User: The target is a DUF1090 domain-containing protein from Variovorax.

Target sequence: MPAALAQTGPSVQPLTAEDCKAQEAVLERDMALARSRGQMLRRRELADTLGALQLRCQALAPLSREARIEKLEQEIRTLRTELERAEARLRSVKSESP

Starting minibinder: NSGNMTPAEKRRFLKAARAILANEYDRLMAKLREAIGLGASDATINDLTDLISFVEAATGEVERMLQ

A model of the two together, with the target as the first chain:
Amino acid sequence: MPAALAQTGPSVQPLTAEDCKAQEAVLERDMALARSRGQMLRRRELADTLGALQLRCQALAPLSREARIEKLEQEIRTLRTELERAEARLRSVKSESP
Amino acid sequence: NSGNMTPAEKRRFLKAARAILANEYDRLMAKLREAIGLGASDATINDLTDLISFVEAATGEVERMLQ
């Protein structure tokens, strides 16, 4: 059942770039604490978690925003072309009746 | 002059153009709001404001011709 964001499996939350930055900072902070406390197993677990988070962040939030901006820029180019054609037609009508 | 518009045809064309320009204005304003919210570049914002200014000027011209 591939419902968009509502799933019965493990909790999956939408990530934003701000969420990604905040979560990475927390994990990095916790890794530094684990290192200072000699907690080798916990440090490895945190590093694995950080690696998985970084892959999700690369794949999801920045591309979504960038993809939306790219689409918007394409729409602007299309509108410019349409408006140039409309202006040419208006200019022709204007000159027919000086 | 059968190739040129009659006055009645010209007036119909201008009213249709006015409606199209009003719609394009609304579309461009919506795109400007979206671009600002997405943090688009200054170049993109300037492109949108230039197009909006063009539509405003064209609308003014059409309205003058309909007076």

Reply: All structures and outcomes here come from computed predictions rather than measurements.

User: Suppose Glu24→Leu were introduced into the binder. What would happen to its binding?

Reply: It would likely improve a great deal. Glu24, on the binder's first helix, rests against target Leu83 but puts a negative charge beside target Glu82. Leucine packs against both, and binder Arg27 gains a salt bridge to Glu82. Relief of that repulsion plausibly outweighs a lost contact with target Leu79 and the new proximity of binder Glu34 to target Glu75. This variant becomes the current lead.

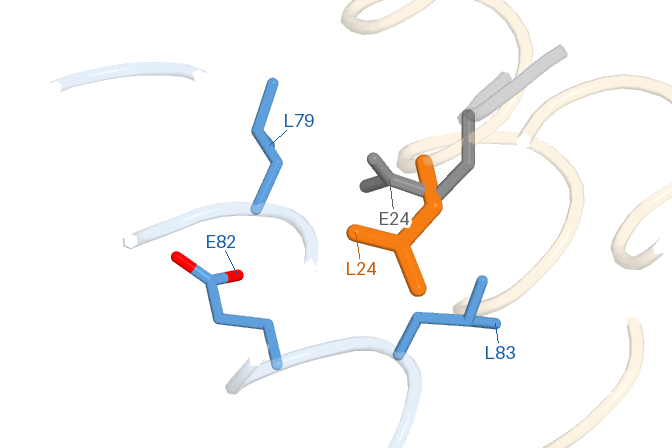
Glu24→Leu beside target Leu79, Glu82 and Leu83, with the old side chain gray, the new one orange and target residues blue. Throughout, dashed lines are the polar contacts of just the one model drawn; the text counts only contacts that most of the models share.

User: How does Val62→Leu alter the way the binder recognises the target?

Reply: Predicted recognition is essentially unchanged. Either side chain reaches from the second helix to target Leu90, so the extra carbon seems to add little. The current lead keeps valine.

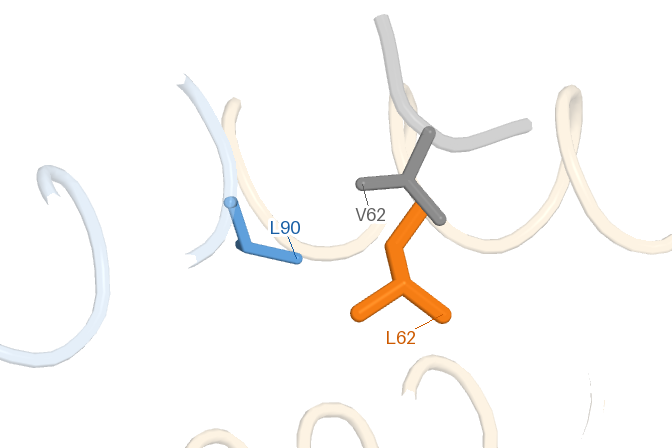
Val62→Leu with target Leu90.

User: What's Leu21→Glu likely to do to binding?

Reply: Likely nothing. Leu21, on the first helix, only grazes target Leu83, and glutamate only grazes target Leu90. Such a marginal position apparently tolerates a charge. Leu21 stays.

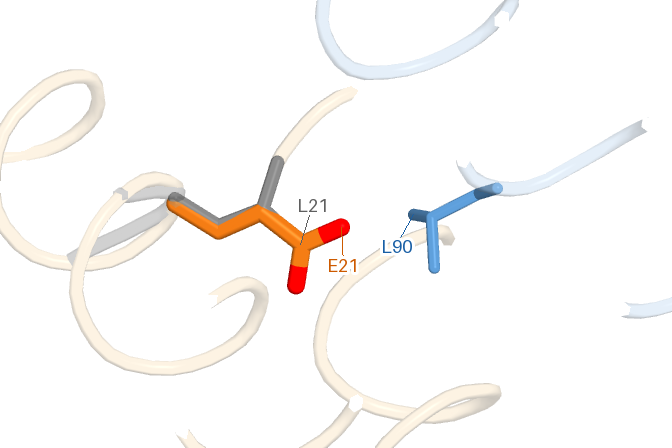
Leu21→Glu with target Leu90, the old binder laid onto the new pose.

User: Suppose the next step is Thr44→His. What happens to binding?

Reply: It would probably weaken sharply. Thr44, on the second helix, hydrogen-bonds to target Glu73. Histidine touches Glu73 without that bond, and binder Glu34 loses contact with target Leu72. The bulky ring may fit poorly where the small threonine sits. The mutation is dropped.

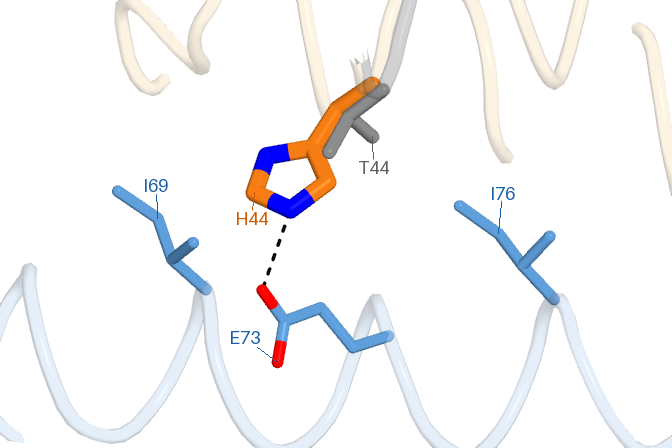
Thr44→His among target Ile69, Glu73 and Ile76.

User: How does Leu38→Ile affect recognition?

Reply: Recognition is predicted to worsen. Leu38, at the end of the first helix, lies against target Arg68 and Ile69. Isoleucine keeps both, but the pose shifts: it also meets target Gln58 and makes backbone hydrogen bonds to Gln58 and Arg65, while binder Glu34 leaves target Leu72. Branching next to the backbone may seat this helix end less well, despite the added contacts. The current lead keeps leucine.

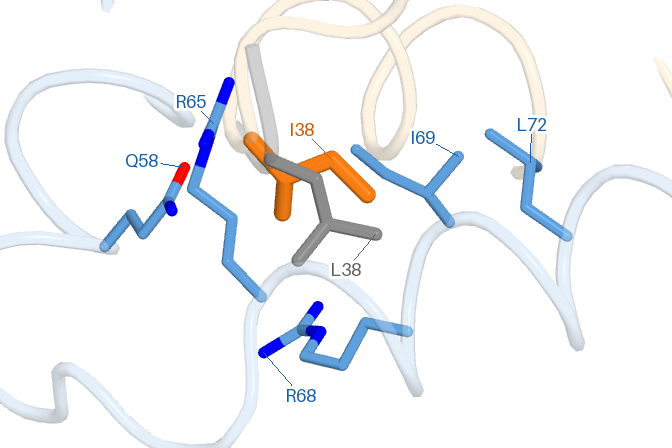
Leu38→Ile with target Gln58, Arg65, Arg68, Ile69 and Leu72, the old binder laid onto the new pose.

User: What's Leu24→Met likely to do?

Reply: Likely diminish binding. Methionine covers the same target residues, Glu82 and Leu83, though the contact between binder Glu34 and target Leu72 disappears. Both side chains avoid glutamate's charge, so leucine's advantage may lie in its more compact, less flexible shape. Leu24 stays.

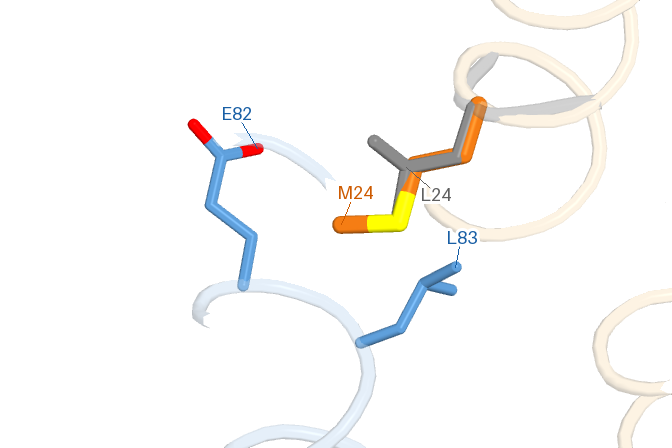
Leu24→Met with target Glu82 and Leu83, the old binder laid onto the new pose.

User: What would happen if Thr44→Asn were introduced?

Reply: Binding would probably weaken. Asparagine keeps the hydrogen bond to target Glu73 and adds packing against Glu73 and Ile76, while target Leu72 trades binder Glu34 for Ala35. These contacts do not readily explain the decline, but they suggest that the hydrogen bond alone is not enough. Threonine stays.

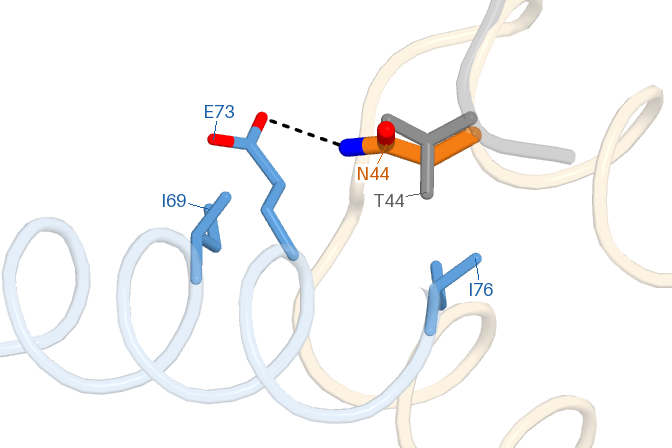
Thr44→Asn among target Ile69, Glu73 and Ile76.

User: How does Leu28→Glu alter recognition?

Reply: Predicted recognition worsens greatly. Leu28, on the first helix, makes a hydrophobic contact with target Leu79. With glutamate, no reliable bound arrangement emerges, so there are no new contacts to interpret. The cost of burying a charge against a nonpolar surface is a reasonable explanation. The current lead keeps Leu28.

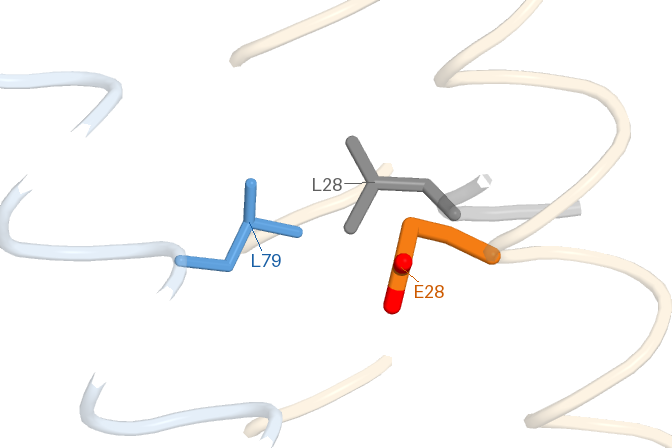
Leu28→Glu with target Leu79.

User: What's Gly39→Trp likely to do to binding?

Reply: Likely very little. Gly39, in the loop between the binder's helices, brushes target Ile69. Tryptophan makes a backbone hydrogen bond to target Arg65, which needs no particular side chain, and its ring finds no steady partner. Glycine stays.

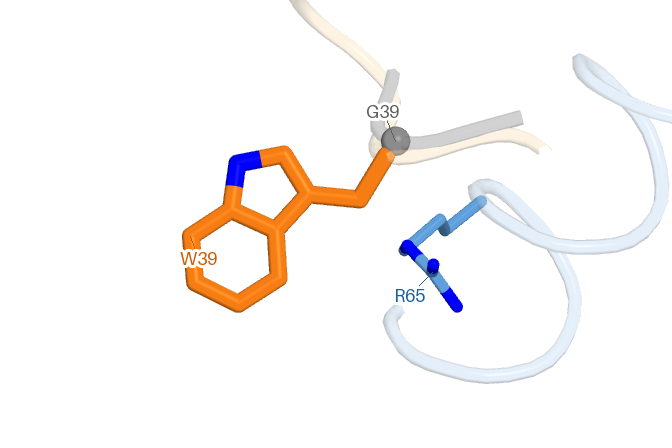
Gly39→Trp with target Arg65.

User: Suppose Ala17→Ile were introduced. What would happen?

Reply: Binding would likely improve. Ala17, on the first helix, has no lasting contact with the target, whereas isoleucine reaches target Arg89 and Leu90. Packing rearranges elsewhere: binder Leu14 meets target Val93, binder Glu61 replaces Phe13 against Leu90, and binder Phe54 leaves target Glu87. The larger hydrophobic side chain probably fills space that alanine leaves empty. The current lead now carries Glu24→Leu/Ala17→Ile.

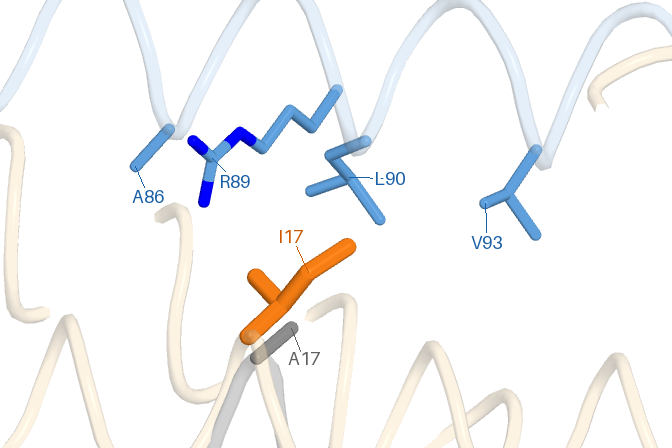
Ala17→Ile among target Ala86, Arg89, Leu90 and Val93.

User: How does Phe54→Ile change recognition?

Reply: Modelled recognition stays about the same. Both residues lean from the second helix onto target Leu83, so this contact does not seem to need an aromatic ring. The current lead keeps phenylalanine.

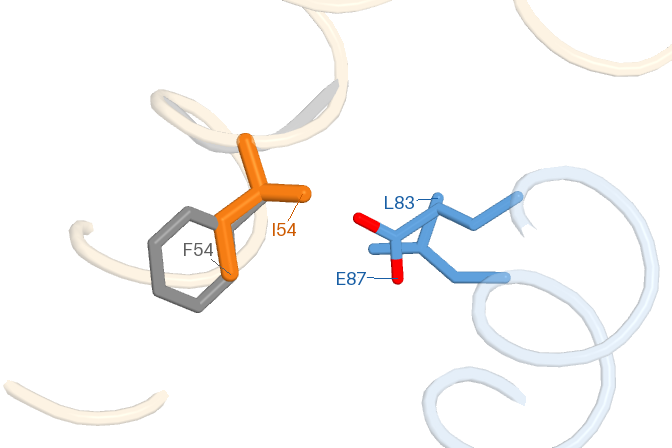
Phe54→Ile with target Leu83 and Glu87.

User: What's Phe54→Met likely to do?

Reply: Likely nothing much. Methionine also preserves the contact with target Leu83, suggesting that a flexible chain serves as well as a ring or a branched one. It is not carried forward.

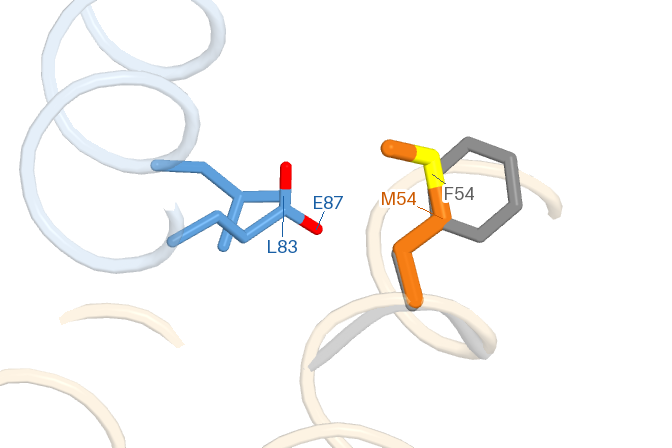
Phe54→Met with target Leu83 and Glu87.

User: Suppose this step introduces Thr44→Ile. What happens to binding?

Reply: Probably little change at all. Isoleucine replaces the hydrogen bond to target Glu73 with simple packing. Like threonine, it branches at the beta carbon, while histidine and asparagine do not and both fare worse. Shape therefore seems to matter more here than hydrogen bonding. Thr44 stays.

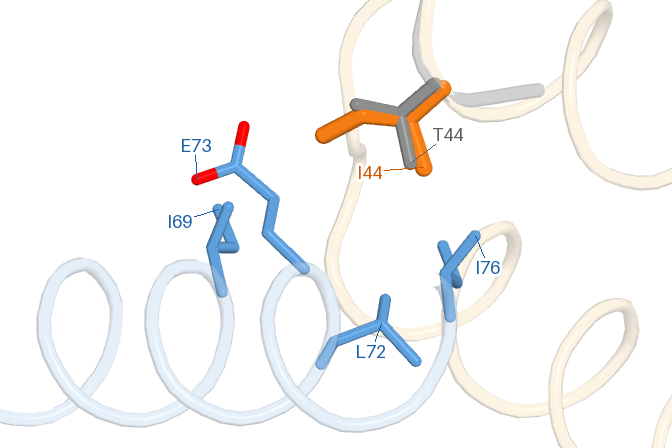
Thr44→Ile among target Ile69, Leu72, Glu73 and Ile76.

User: How does Val55→Ala alter recognition?

Reply: Recognition is expected to hold steady. Alanine still touches target Leu83 from the second helix. Binder Leu51 now joins it there and binder Phe54 regains target Glu87, so the neighbours may compensate for the lost bulk. The current lead keeps valine.

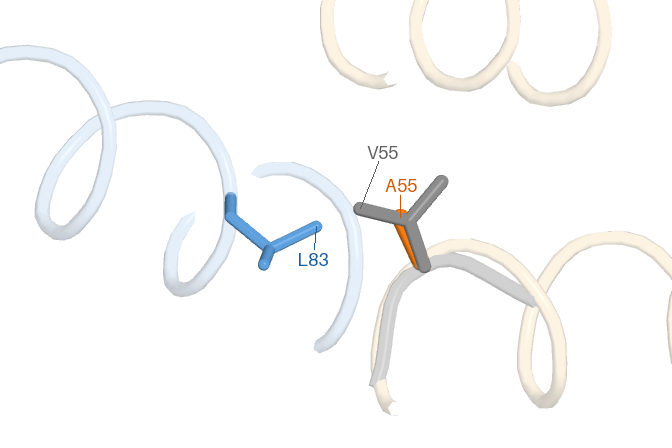
Val55→Ala with target Leu83.

User: What's Phe54→His likely to do to binding?

Reply: Likely nothing appreciable. Histidine gives up the packing against target Leu83 and hydrogen-bonds to target Glu87, apparently an even trade at a position within reach of both nonpolar and charged partners. Phe54 stays.

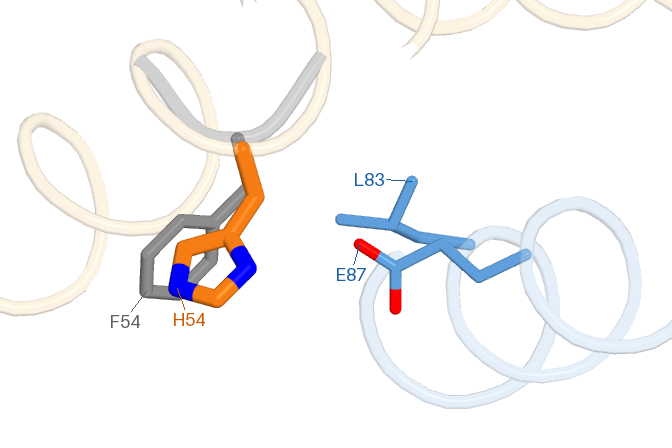
Phe54→His with target Leu83 and Glu87.

User: What would happen with Ala40→Tyr?

Reply: Binding would probably weaken severely. Ala40, in the connecting loop, only just reaches target Ile69. Tyrosine hydrogen-bonds to that residue's backbone and presses against target Ile69, Leu72 and Glu73. However, binder Thr44 loses its bond to Glu73, binder Asp47 its salt bridge to target Arg80, and binder Glu61 its contact with target Leu90. The ring may act as a wedge that unseats the second helix. Alanine stays.

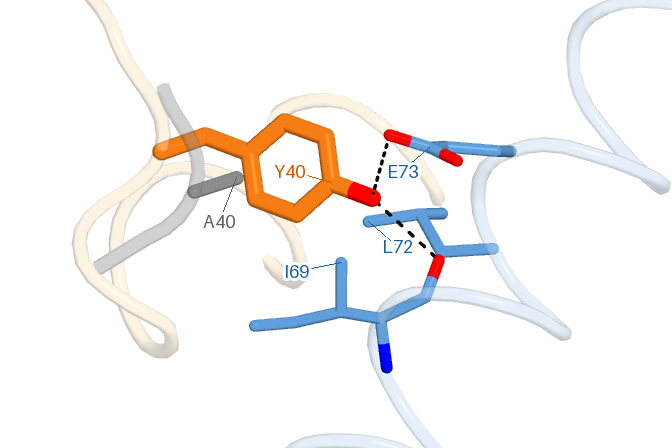
Ala40→Tyr among target Ile69, Leu72 and Glu73.

User: How does Met5→Leu affect recognition?

Reply: Predicted recognition is much the same. Met5, in the loop before the first helix, makes a backbone hydrogen bond to target Glu96. Leucine rests against Glu96 instead, and binder Phe13 loses target Val93. This edge of the interface seems forgiving, and the current lead keeps methionine.

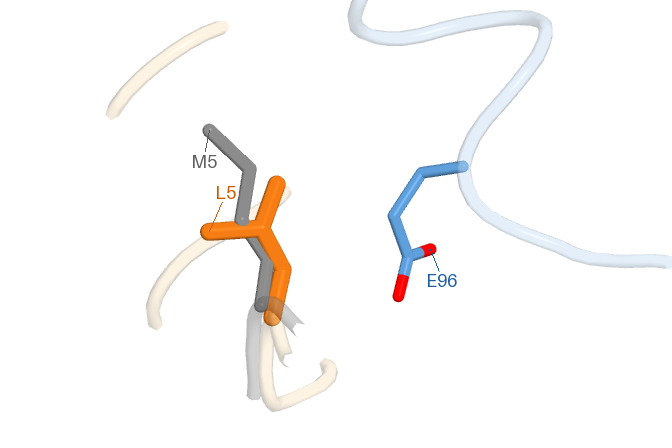
Met5→Leu with target Glu96.

User: Which design ranks best overall, and what does this target want from a binder?

Reply: The best carries Glu24→Leu/Ala17→Ile. It is predicted to bind far better than the start, with a confidently modelled interface.

Final sequence: NSGNMTPAEKRRFLKAIRAILANLYDRLMAKLREAIGLGASDATINDLTDLISFVEAATGEVERMLQ

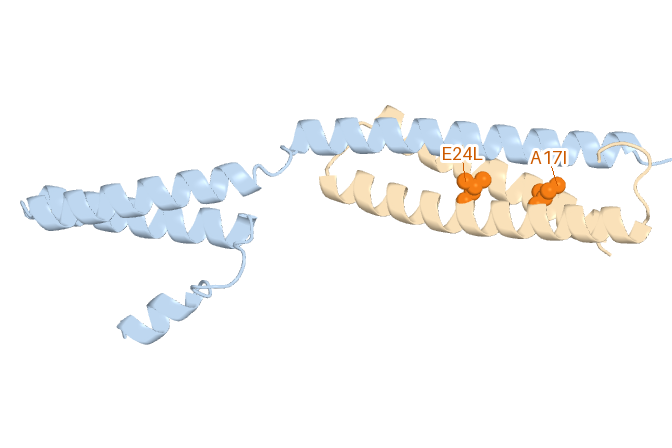
The whole final complex, with the target pale blue, the binder pale orange and the side chains from Glu24→Leu/Ala17→Ile as orange spheres.

The predictions favor hydrophobic coverage of the target's helical stripe from Ile69 to Val93. On the binder's first helix, that means isoleucine at 17 against target Arg89 and Leu90, leucine at 24 against Glu82 and Leu83, leucine at 28 against Leu79, and leucine at 38 against Arg68 and Ile69. On the second helix, they favor a beta-branched residue at 44, either threonine or isoleucine. Salt bridges flank the stripe, from binder Arg27, Lys31, Asp47 and Glu61 to target Glu82, Glu75, Arg80 and Lys94 respectively, though no step tests them directly.

Binder positions 5, 21, 39, 54, 55 and 62 accept the substitutions tried, without clear gain. The predictions argue against glutamate at 24 or 28, methionine at 24, isoleucine at 38, histidine or asparagine at 44, and a bulky tyrosine at 40, whose new contacts come at the expense of existing ones.